# Minibinder mutations against a predicted Variovorax ester cyclase

The target was a predicted ester cyclase from an unclassified Variovorax, possibly a single domain of that protein. The site combined a helical surface, an adjoining strand and a loop near the N-terminus.

Target sequence: MNGSEEMFDRADANAAVVMKLYEECLNQKNFSVAEALIAPSLEAPGGRGVEGFLAIIRPLHAAFDPMVFEIEDIIARGDRVVVRWTMRGTHSGFWAGAAPTHKPVQQTAIVIYQLKDGKIAAYWPMVDRLGLAMQLGLVVPGLPA

Starting minibinder, 81 residues: MRSREEREEEERRLREAIRFLRSILRRSDEESLEKNKEAIKEYFKDDPEVNKAVDAQPTAKPLKDVIYLIMAKLYRRLRER

The predicted pose of the binder on its target:
Amino acid sequence: MNGSEEMFDRADANAAVVMKLYEECLNQKNFSVAEALIAPSLEAPGGRGVEGFLAIIRPLHAAFDPMVFEIEDIIARGDRVVVRWTMRGTHSGFWAGAAPTHKPVQQTAIVIYQLKDGKIAAYWPMVDRLGLAMQLGLVVPGLPA
Amino acid sequence: MRSREEREEEERRLREAIRFLRSILRRSDEESLEKNKEAIKEYFKDDPEVNKAVDAQPTAKPLKDVIYLIMAKLYRRLRER
């Protein structure tokens, strides 16, 4: 690599890949950027690679508009990057069978990404789905947050 | 050892720096290249490594890559504080 690698280590470079995914792909909807950031071998709920990853993103954008992911923490070591994020948006479309409420919502998550050759090759999301469901009135209170 | 107030102030400063850089990313086109470089260098005027890395970038795309790397270092500092 060139002089930028000498200034920054591999973990910084891996974190930068993940930040670019959030800022450009997820927040700005520049989906073509994902081809440079996601390995074809990635296994996602929507299938493999970029297409599989974007298939999980589209329903979120359809249900919550505007929607912004903010990185609260990002920790990179070795080939792993851990992100804690907050998503903020407006419930403007159908979500989990619920008609739009037009209320502001907030959801948190922690995601572990594994990178190979500068691309995301695996990930393990833990998303606070209960917290979002409670905000939308889909769950009876009695389960602490 | 720093007080809780000093740690909270440093965290706020680092998060403000990250937000500043994010705002640059959202307007990083070739027409804004030199304006963006100048803004980053002024914001980080006491950091010659950042200034050198920013100056070296010939176009908006590699400048954005450097901005992400600077943000990664700022997040590392948050963990150390």

The binder's fourth helix lay against the target's loop (Met7–Asp9), helix (Asp12–Glu24) and strand (Ile71–Ile75), with further contacts from its first and third helices. A script chose the mutations, all in the binder, and each variant was compared with the current lead, initially the starting design. All structures and binding effects were computed, and none was tested experimentally.

## p.Ala72Gly

In helix 4, p.Ala72Gly was predicted to be harmless. Alanine had rested against target Asp12, whereas glycine only grazed target Asp12, Ala15 and Met19. The methyl group seemed dispensable, but the starting design remained the current lead.

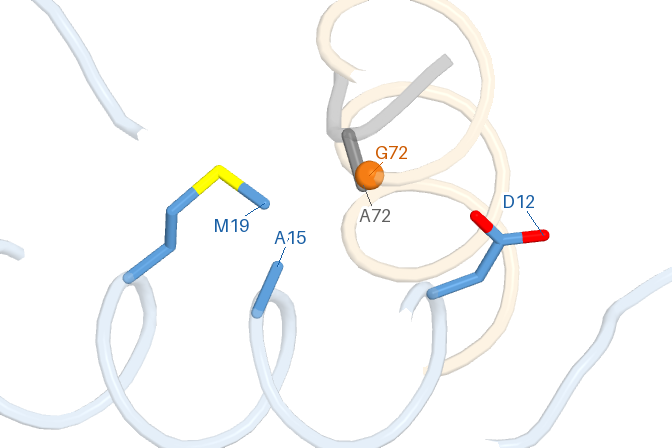
p.Ala72Gly near target Asp12, Ala15 and Met19, with the old side chain gray, the new one orange and target residues blue. Dashes in these pictures mark polar contacts in a single prediction; some don't hold up in repeat predictions, and the text doesn't count them.

## p.Arg15Phe/p.Leu69Tyr/p.Met71Tyr

The p.Arg15Phe/p.Leu69Tyr/p.Met71Tyr variant was a far poorer predicted binder and could not be reliably placed. Binder Arg15, in helix 1, had paired with target Asp73. In helix 4, Leu69 had contacted target Phe8, Asp12, Ala13 and Ala16, and Met71 had met target Met19. The tyrosines may have crowded these surfaces, though no mutation was isolated.

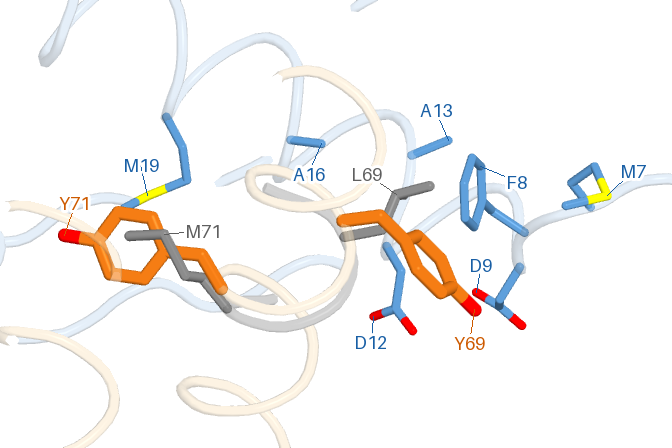
p.Leu69Tyr and p.Met71Tyr with target Phe8, Asp12, Ala13, Ala16 and Met19.

## p.Lys73Arg

With p.Lys73Arg, predicted affinity was essentially unchanged. Both long, positive side chains lay against target Phe8, so arginine apparently offered nothing extra and was not adopted.

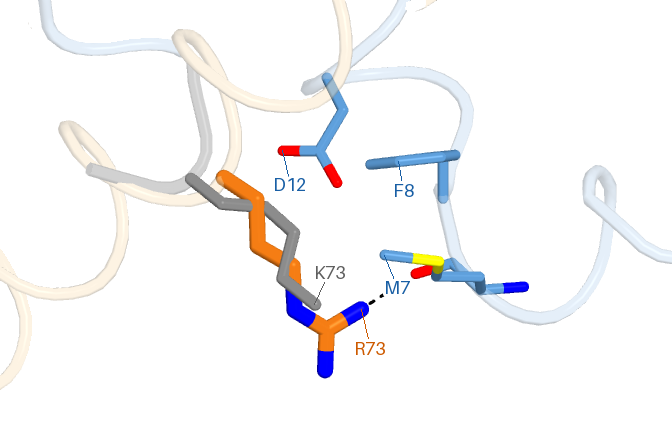
p.Lys73Arg beside target Met7, Phe8 and Asp12.

## p.Asp65Ser/p.Leu69Lys/p.Arg76His

Together, p.Asp65Ser/p.Leu69Lys/p.Arg76His were predicted to be very harmful, leaving no dependable binding pose. They removed the binder residues that had formed salt bridges with target Lys20 (Asp65) and Asp12 (Arg76), and put a charge into the largely nonpolar contact at position 69. Any of these changes could have contributed.

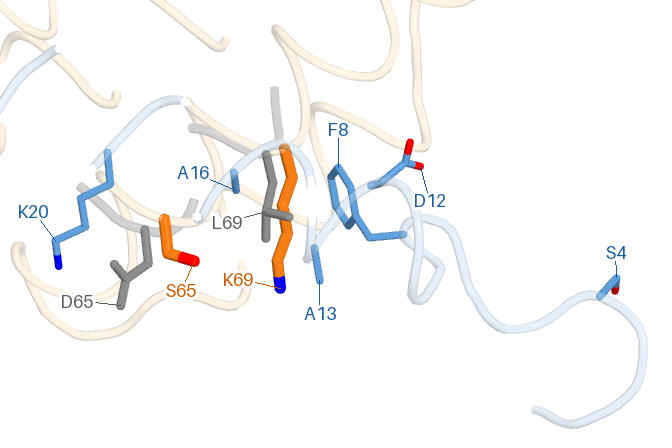
p.Leu69Lys and p.Asp65Ser with target Phe8, Ala13, Ala16 and Lys20.

## p.Arg79Leu

Near the end of helix 4, p.Arg79Leu gave a better predicted binder. Leucine gave up arginine's hydrogen bond to the backbone of target Ile74 but still lay against target Ile75, plausibly a better match for that hydrophobic side chain. Binder Lys73 also gained a salt bridge to target Asp12 and a hydrogen bond to the target Met7 backbone, while binder Arg26 lost its pairing with target Glu23. This variant became the current lead.

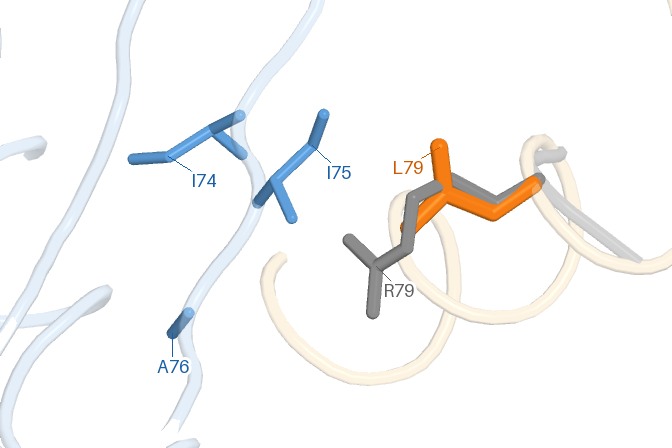
p.Arg79Leu beside target Ile74, Ile75 and Ala76.

## p.Glu49Asp/p.Tyr68Glu/p.Lys73Phe

Predicted affinity was much lower with p.Glu49Asp/p.Tyr68Glu/p.Lys73Phe, and the pose was uncertain. Binder Tyr68 had covered target Ala16, Met19, Lys20, Glu23 and Glu24, a surface glutamate could hardly fill. Phenylalanine could not reproduce the polar bonds of binder Lys73, and the shortened residue 49, in helix 3, had touched target Met7. This trial could not separate the effects.

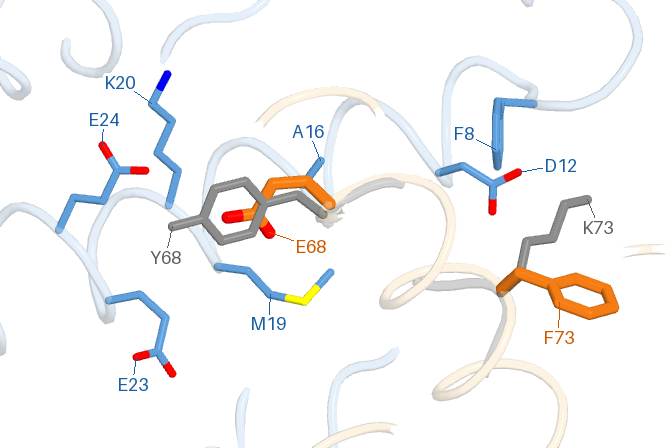
p.Tyr68Glu and p.Lys73Phe laid onto the earlier design's pose, with target Phe8, Asp12, Met19 and Glu24.

## p.Arg15Leu/p.Tyr68Trp/p.Leu79Val

The combination p.Arg15Leu/p.Tyr68Trp/p.Leu79Val was predicted to be harmful. Binder Trp68 preserved tyrosine's contacts, including the hydrogen bond to target Glu24, and Val79 still reached target Ile75. Binder Leu15, however, lost arginine's bonds to target Asp73 and the Glu72 backbone. Binder Lys64 also lost its salt bridge to target Glu24, so the cause remained unclear.

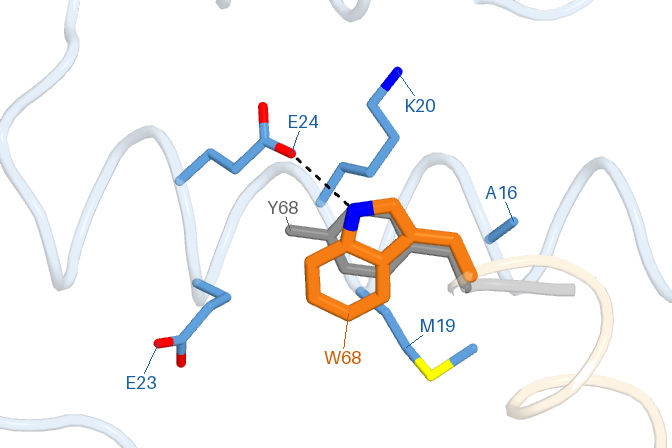
p.Tyr68Trp with target Ala16, Met19, Lys20, Glu23 and Glu24.

## p.Ala72Ser

p.Ala72Ser made little difference to predicted affinity and was not kept. The small hydroxyl added a hydrogen bond to target Asp12, but binder Leu69 lost contact with target Ala13 and Ala16, perhaps offsetting the gain.

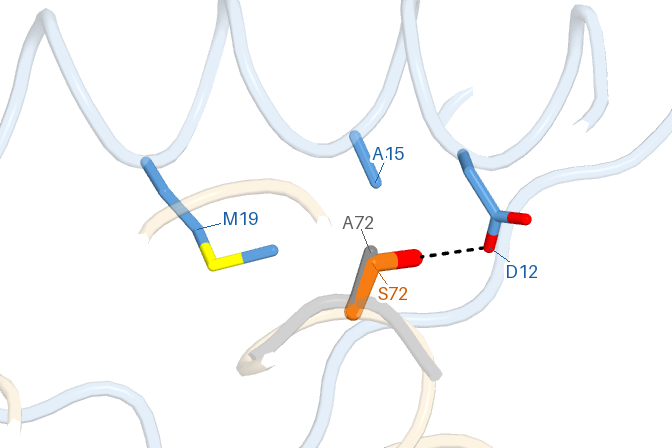
p.Ala72Ser near target Asp12, Ala15 and Met19.

## p.Leu25Phe

In helix 1, p.Leu25Phe produced a poorer predicted binder. Leucine had scarcely reached target Gln28, while phenylalanine pressed against target Glu23, and binder Leu69 and Lys73 lost packing against target Asp12. A bulky nonpolar ring beside a carboxylate may have been a poor fit, although the contacts gave no firm explanation.

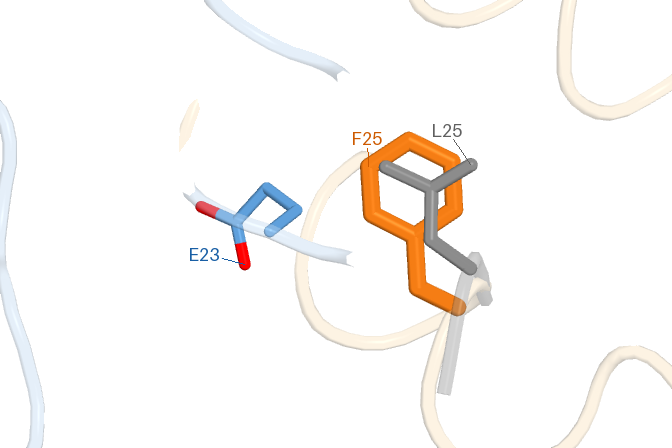
p.Leu25Phe beside target Glu23.

## p.Arg15Lys/p.Tyr75His/p.Arg76Phe

As a set, p.Arg15Lys/p.Tyr75His/p.Arg76Phe were predicted to be harmless, and the current lead stood. Binder Lys15 made no stable contact. Binder Tyr75 had spanned target Met19, Ile71, Asp73 and Ile74, but histidine retained only Ile74. Binder Phe76 exchanged salt bridges with target Asp9 and Asp12 for packing against target Ala11, Asp12, Ala15, Ile75 and Ala76, which may have compensated.

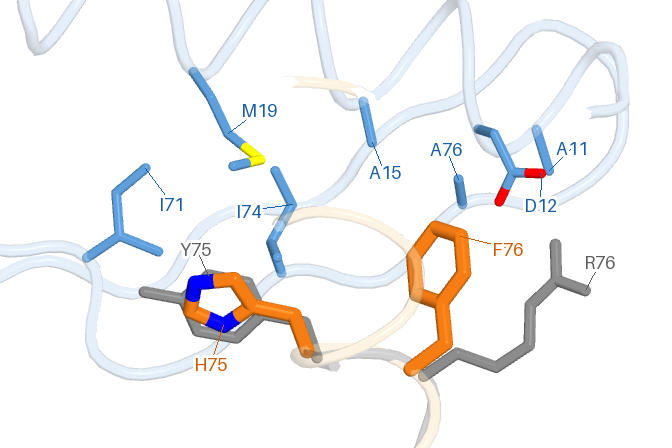
p.Arg76Phe and p.Tyr75His with target Ala11, Asp12, Ala15, Met19 and Ile74.

## p.Leu25Lys/p.Glu49Lys/p.Tyr75Lys

Predicted affinity held roughly level with p.Leu25Lys/p.Glu49Lys/p.Tyr75Lys, which were not carried forward. Binder Lys25 formed a salt bridge with target Glu23, and Lys49 still touched target Met7. Binder Lys75 kept tyrosine's hydrogen bond to the target Ile71 backbone and packed against target Ile71 and Ile74, but no longer Met19 or Asp73. Binder Arg15 lost its strand contacts, again suggesting that they were not essential.

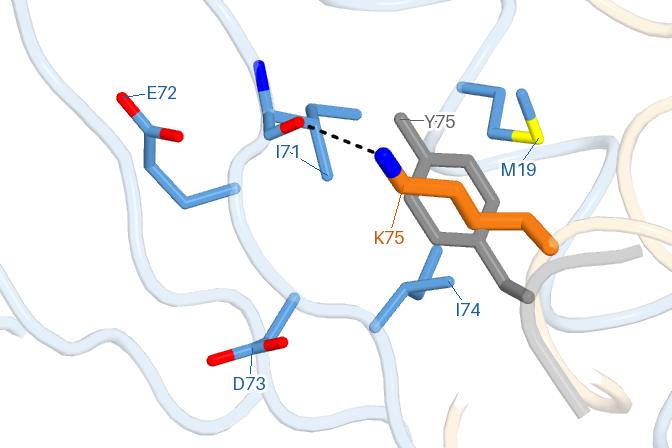
p.Tyr75Lys with target Met19 and Ile71 through Ile74.

## p.Glu49Gly/p.Ala72Glu/p.Tyr75Leu

A far poorer predicted binder resulted from p.Glu49Gly/p.Ala72Glu/p.Tyr75Leu, with no credible pose. Glutamate put a larger, negative side chain where alanine had faced target Asp12, making crowding and repulsion plausible. The mutations also removed the side chain at binder position 49, which had touched target Met7, and the ring at 75, so glutamate alone could not be blamed.

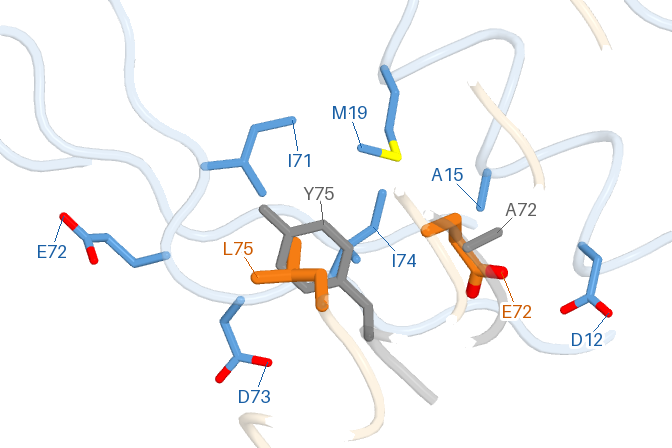
p.Tyr75Leu and p.Ala72Glu with target Asp12, Ala15, Met19 and Ile71 through Ile74.

## p.Arg76Lys

p.Arg76Lys was predicted to be harmless. Lysine kept arginine's salt bridges to target Asp9 and Asp12, suggesting that either positive side chain suited this acidic patch. The current lead retained arginine.

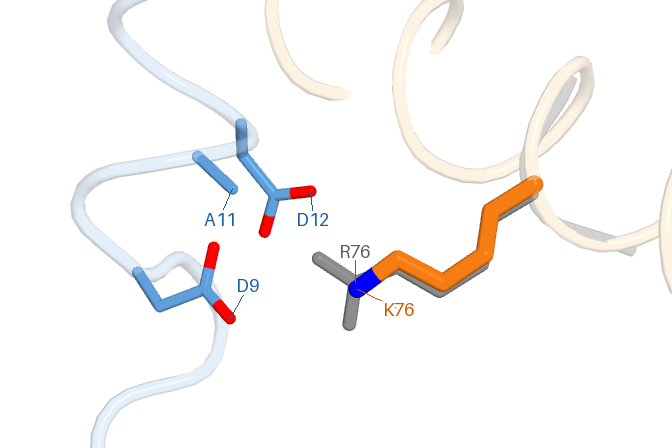
p.Arg76Lys near target Asp9, Ala11 and Asp12.

## p.Tyr68Glu

On its own, p.Tyr68Glu lowered predicted affinity sharply. Glutamate gained a salt bridge to target Lys20 but lost tyrosine's packing against target Ala16, Met19, Glu23 and Glu24. The hydrogen bond to target Glu24 gave way to a close approach of like charges, and binder Lys64 lost its salt bridge to that residue. Lost coverage and repulsion probably outweighed the new pairing, and could have accounted for the earlier result with p.Glu49Asp/p.Tyr68Glu/p.Lys73Phe.

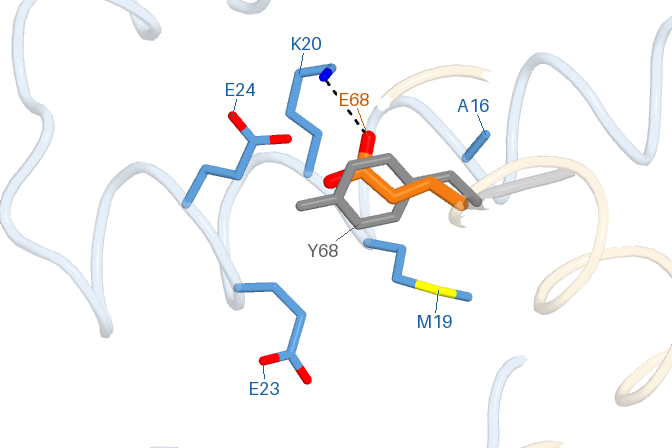
p.Tyr68Glu with target Ala16, Met19, Lys20, Glu23 and Glu24.

## p.Arg15Gln/p.Leu69Ala/p.Ala72Glu

The mutations p.Arg15Gln/p.Leu69Ala/p.Ala72Glu were predicted to be strongly harmful, and no reliable pose emerged. Binder position 15 lost the charge that had paired with target Asp73, position 69 lost most of the side chain that had met target Phe8, and position 72 again carried an acid where it had faced target Asp12. The latter two seemed likelier causes, since other variants had tolerated losing the contacts at 15.

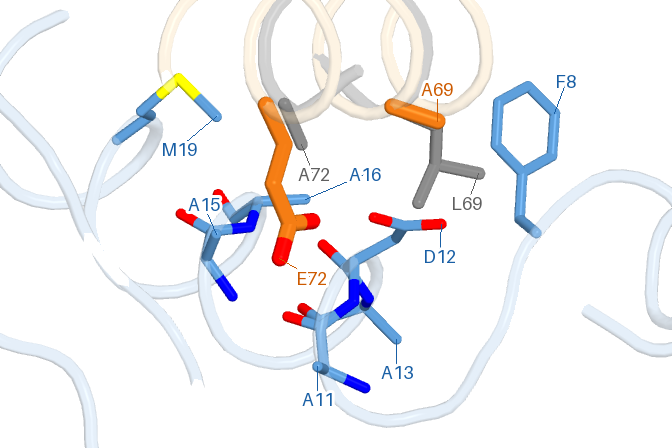
p.Ala72Glu and p.Leu69Ala laid onto the earlier design's pose, with target Phe8, Asp12, Ala13 and Ala16.

## p.Arg7Leu/p.Ala72Gly/p.Tyr75Trp

Predicted affinity was higher with p.Arg7Leu/p.Ala72Gly/p.Tyr75Trp, and this variant became the current lead. Binder position 7, in helix 1, had no persistent target contact before or after, and Gly72 again only brushed the target helix. Binder Trp75 lost tyrosine's backbone hydrogen bond but kept its packing and extended it to target Glu72. Binder Arg22 also gained a salt bridge to target Glu70. The larger ring, perhaps given room by glycine, was a plausible cause, but it was never tested alone.

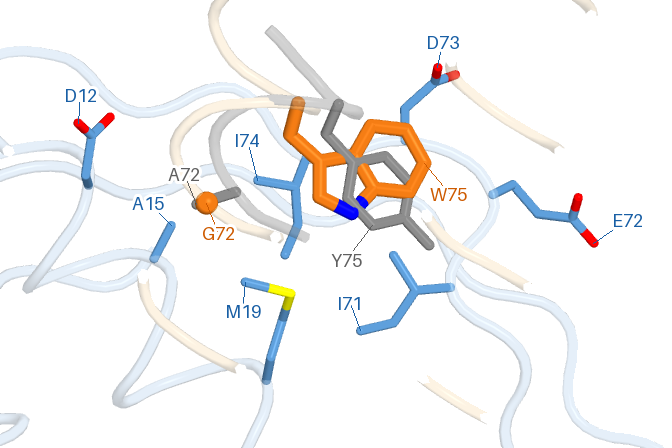
p.Tyr75Trp and p.Ala72Gly with target Asp12, Ala15, Met19 and Ile71 through Ile74.

## Resulting design

The best design carried p.Arg7Leu/p.Ala72Gly/p.Tyr75Trp/p.Arg79Leu. It was a far better predicted binder than the starting design, with a confidently modeled interface.

Its sequence: MRSREELEEEERRLREAIRFLRSILRRSDEESLEKNKEAIKEYFKDDPEVNKAVDAQPTAKPLKDVIYLIMGKLWRRLLER

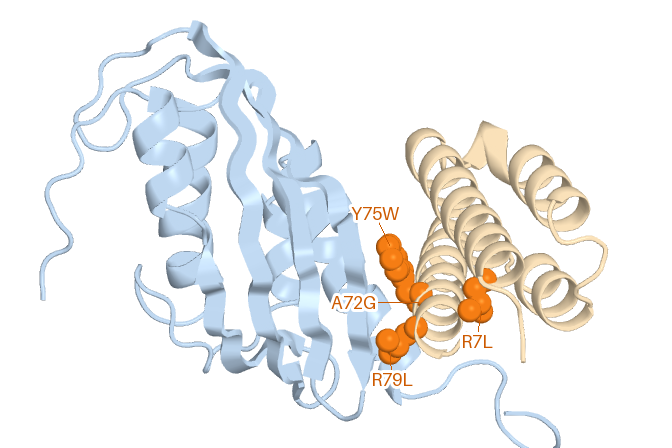
The final complex, with the target pale blue, the binder pale orange and side chains that differ from the start as orange spheres.

## What the predictions favored

Binder helix 4 carried most of the interface. The predictions favored an aromatic ring at its position 68, covering the target helix from Ala16 to Glu24 and hydrogen bonding to Glu24. They also favored leucine at 79 against target Ile75. Tryptophan at 75, spanning target Met19 and the strand, belonged to the best design, although histidine and lysine were tolerated in combinations.

Binder position 72 accepted glycine, alanine or serine. Leucine at 69, against target Phe8, looked worth keeping, since every variant replacing it was a far poorer predicted binder, though always with other mutations present. Arginine or lysine suited binder positions 73 and 76 near the target's loop and Asp12, and phenylalanine was a possible alternative at 76. Binder Lys64 and Asp65 complemented target Glu24 and Lys20, but neither was tested alone.

The predictions argued most clearly against glutamate at binder position 68, and also against phenylalanine at 25 and, less directly, glutamate at 72. They favored nonpolar coverage of the target's hydrophobic patches, with acidic side chains kept away from its Asp12 and Glu24.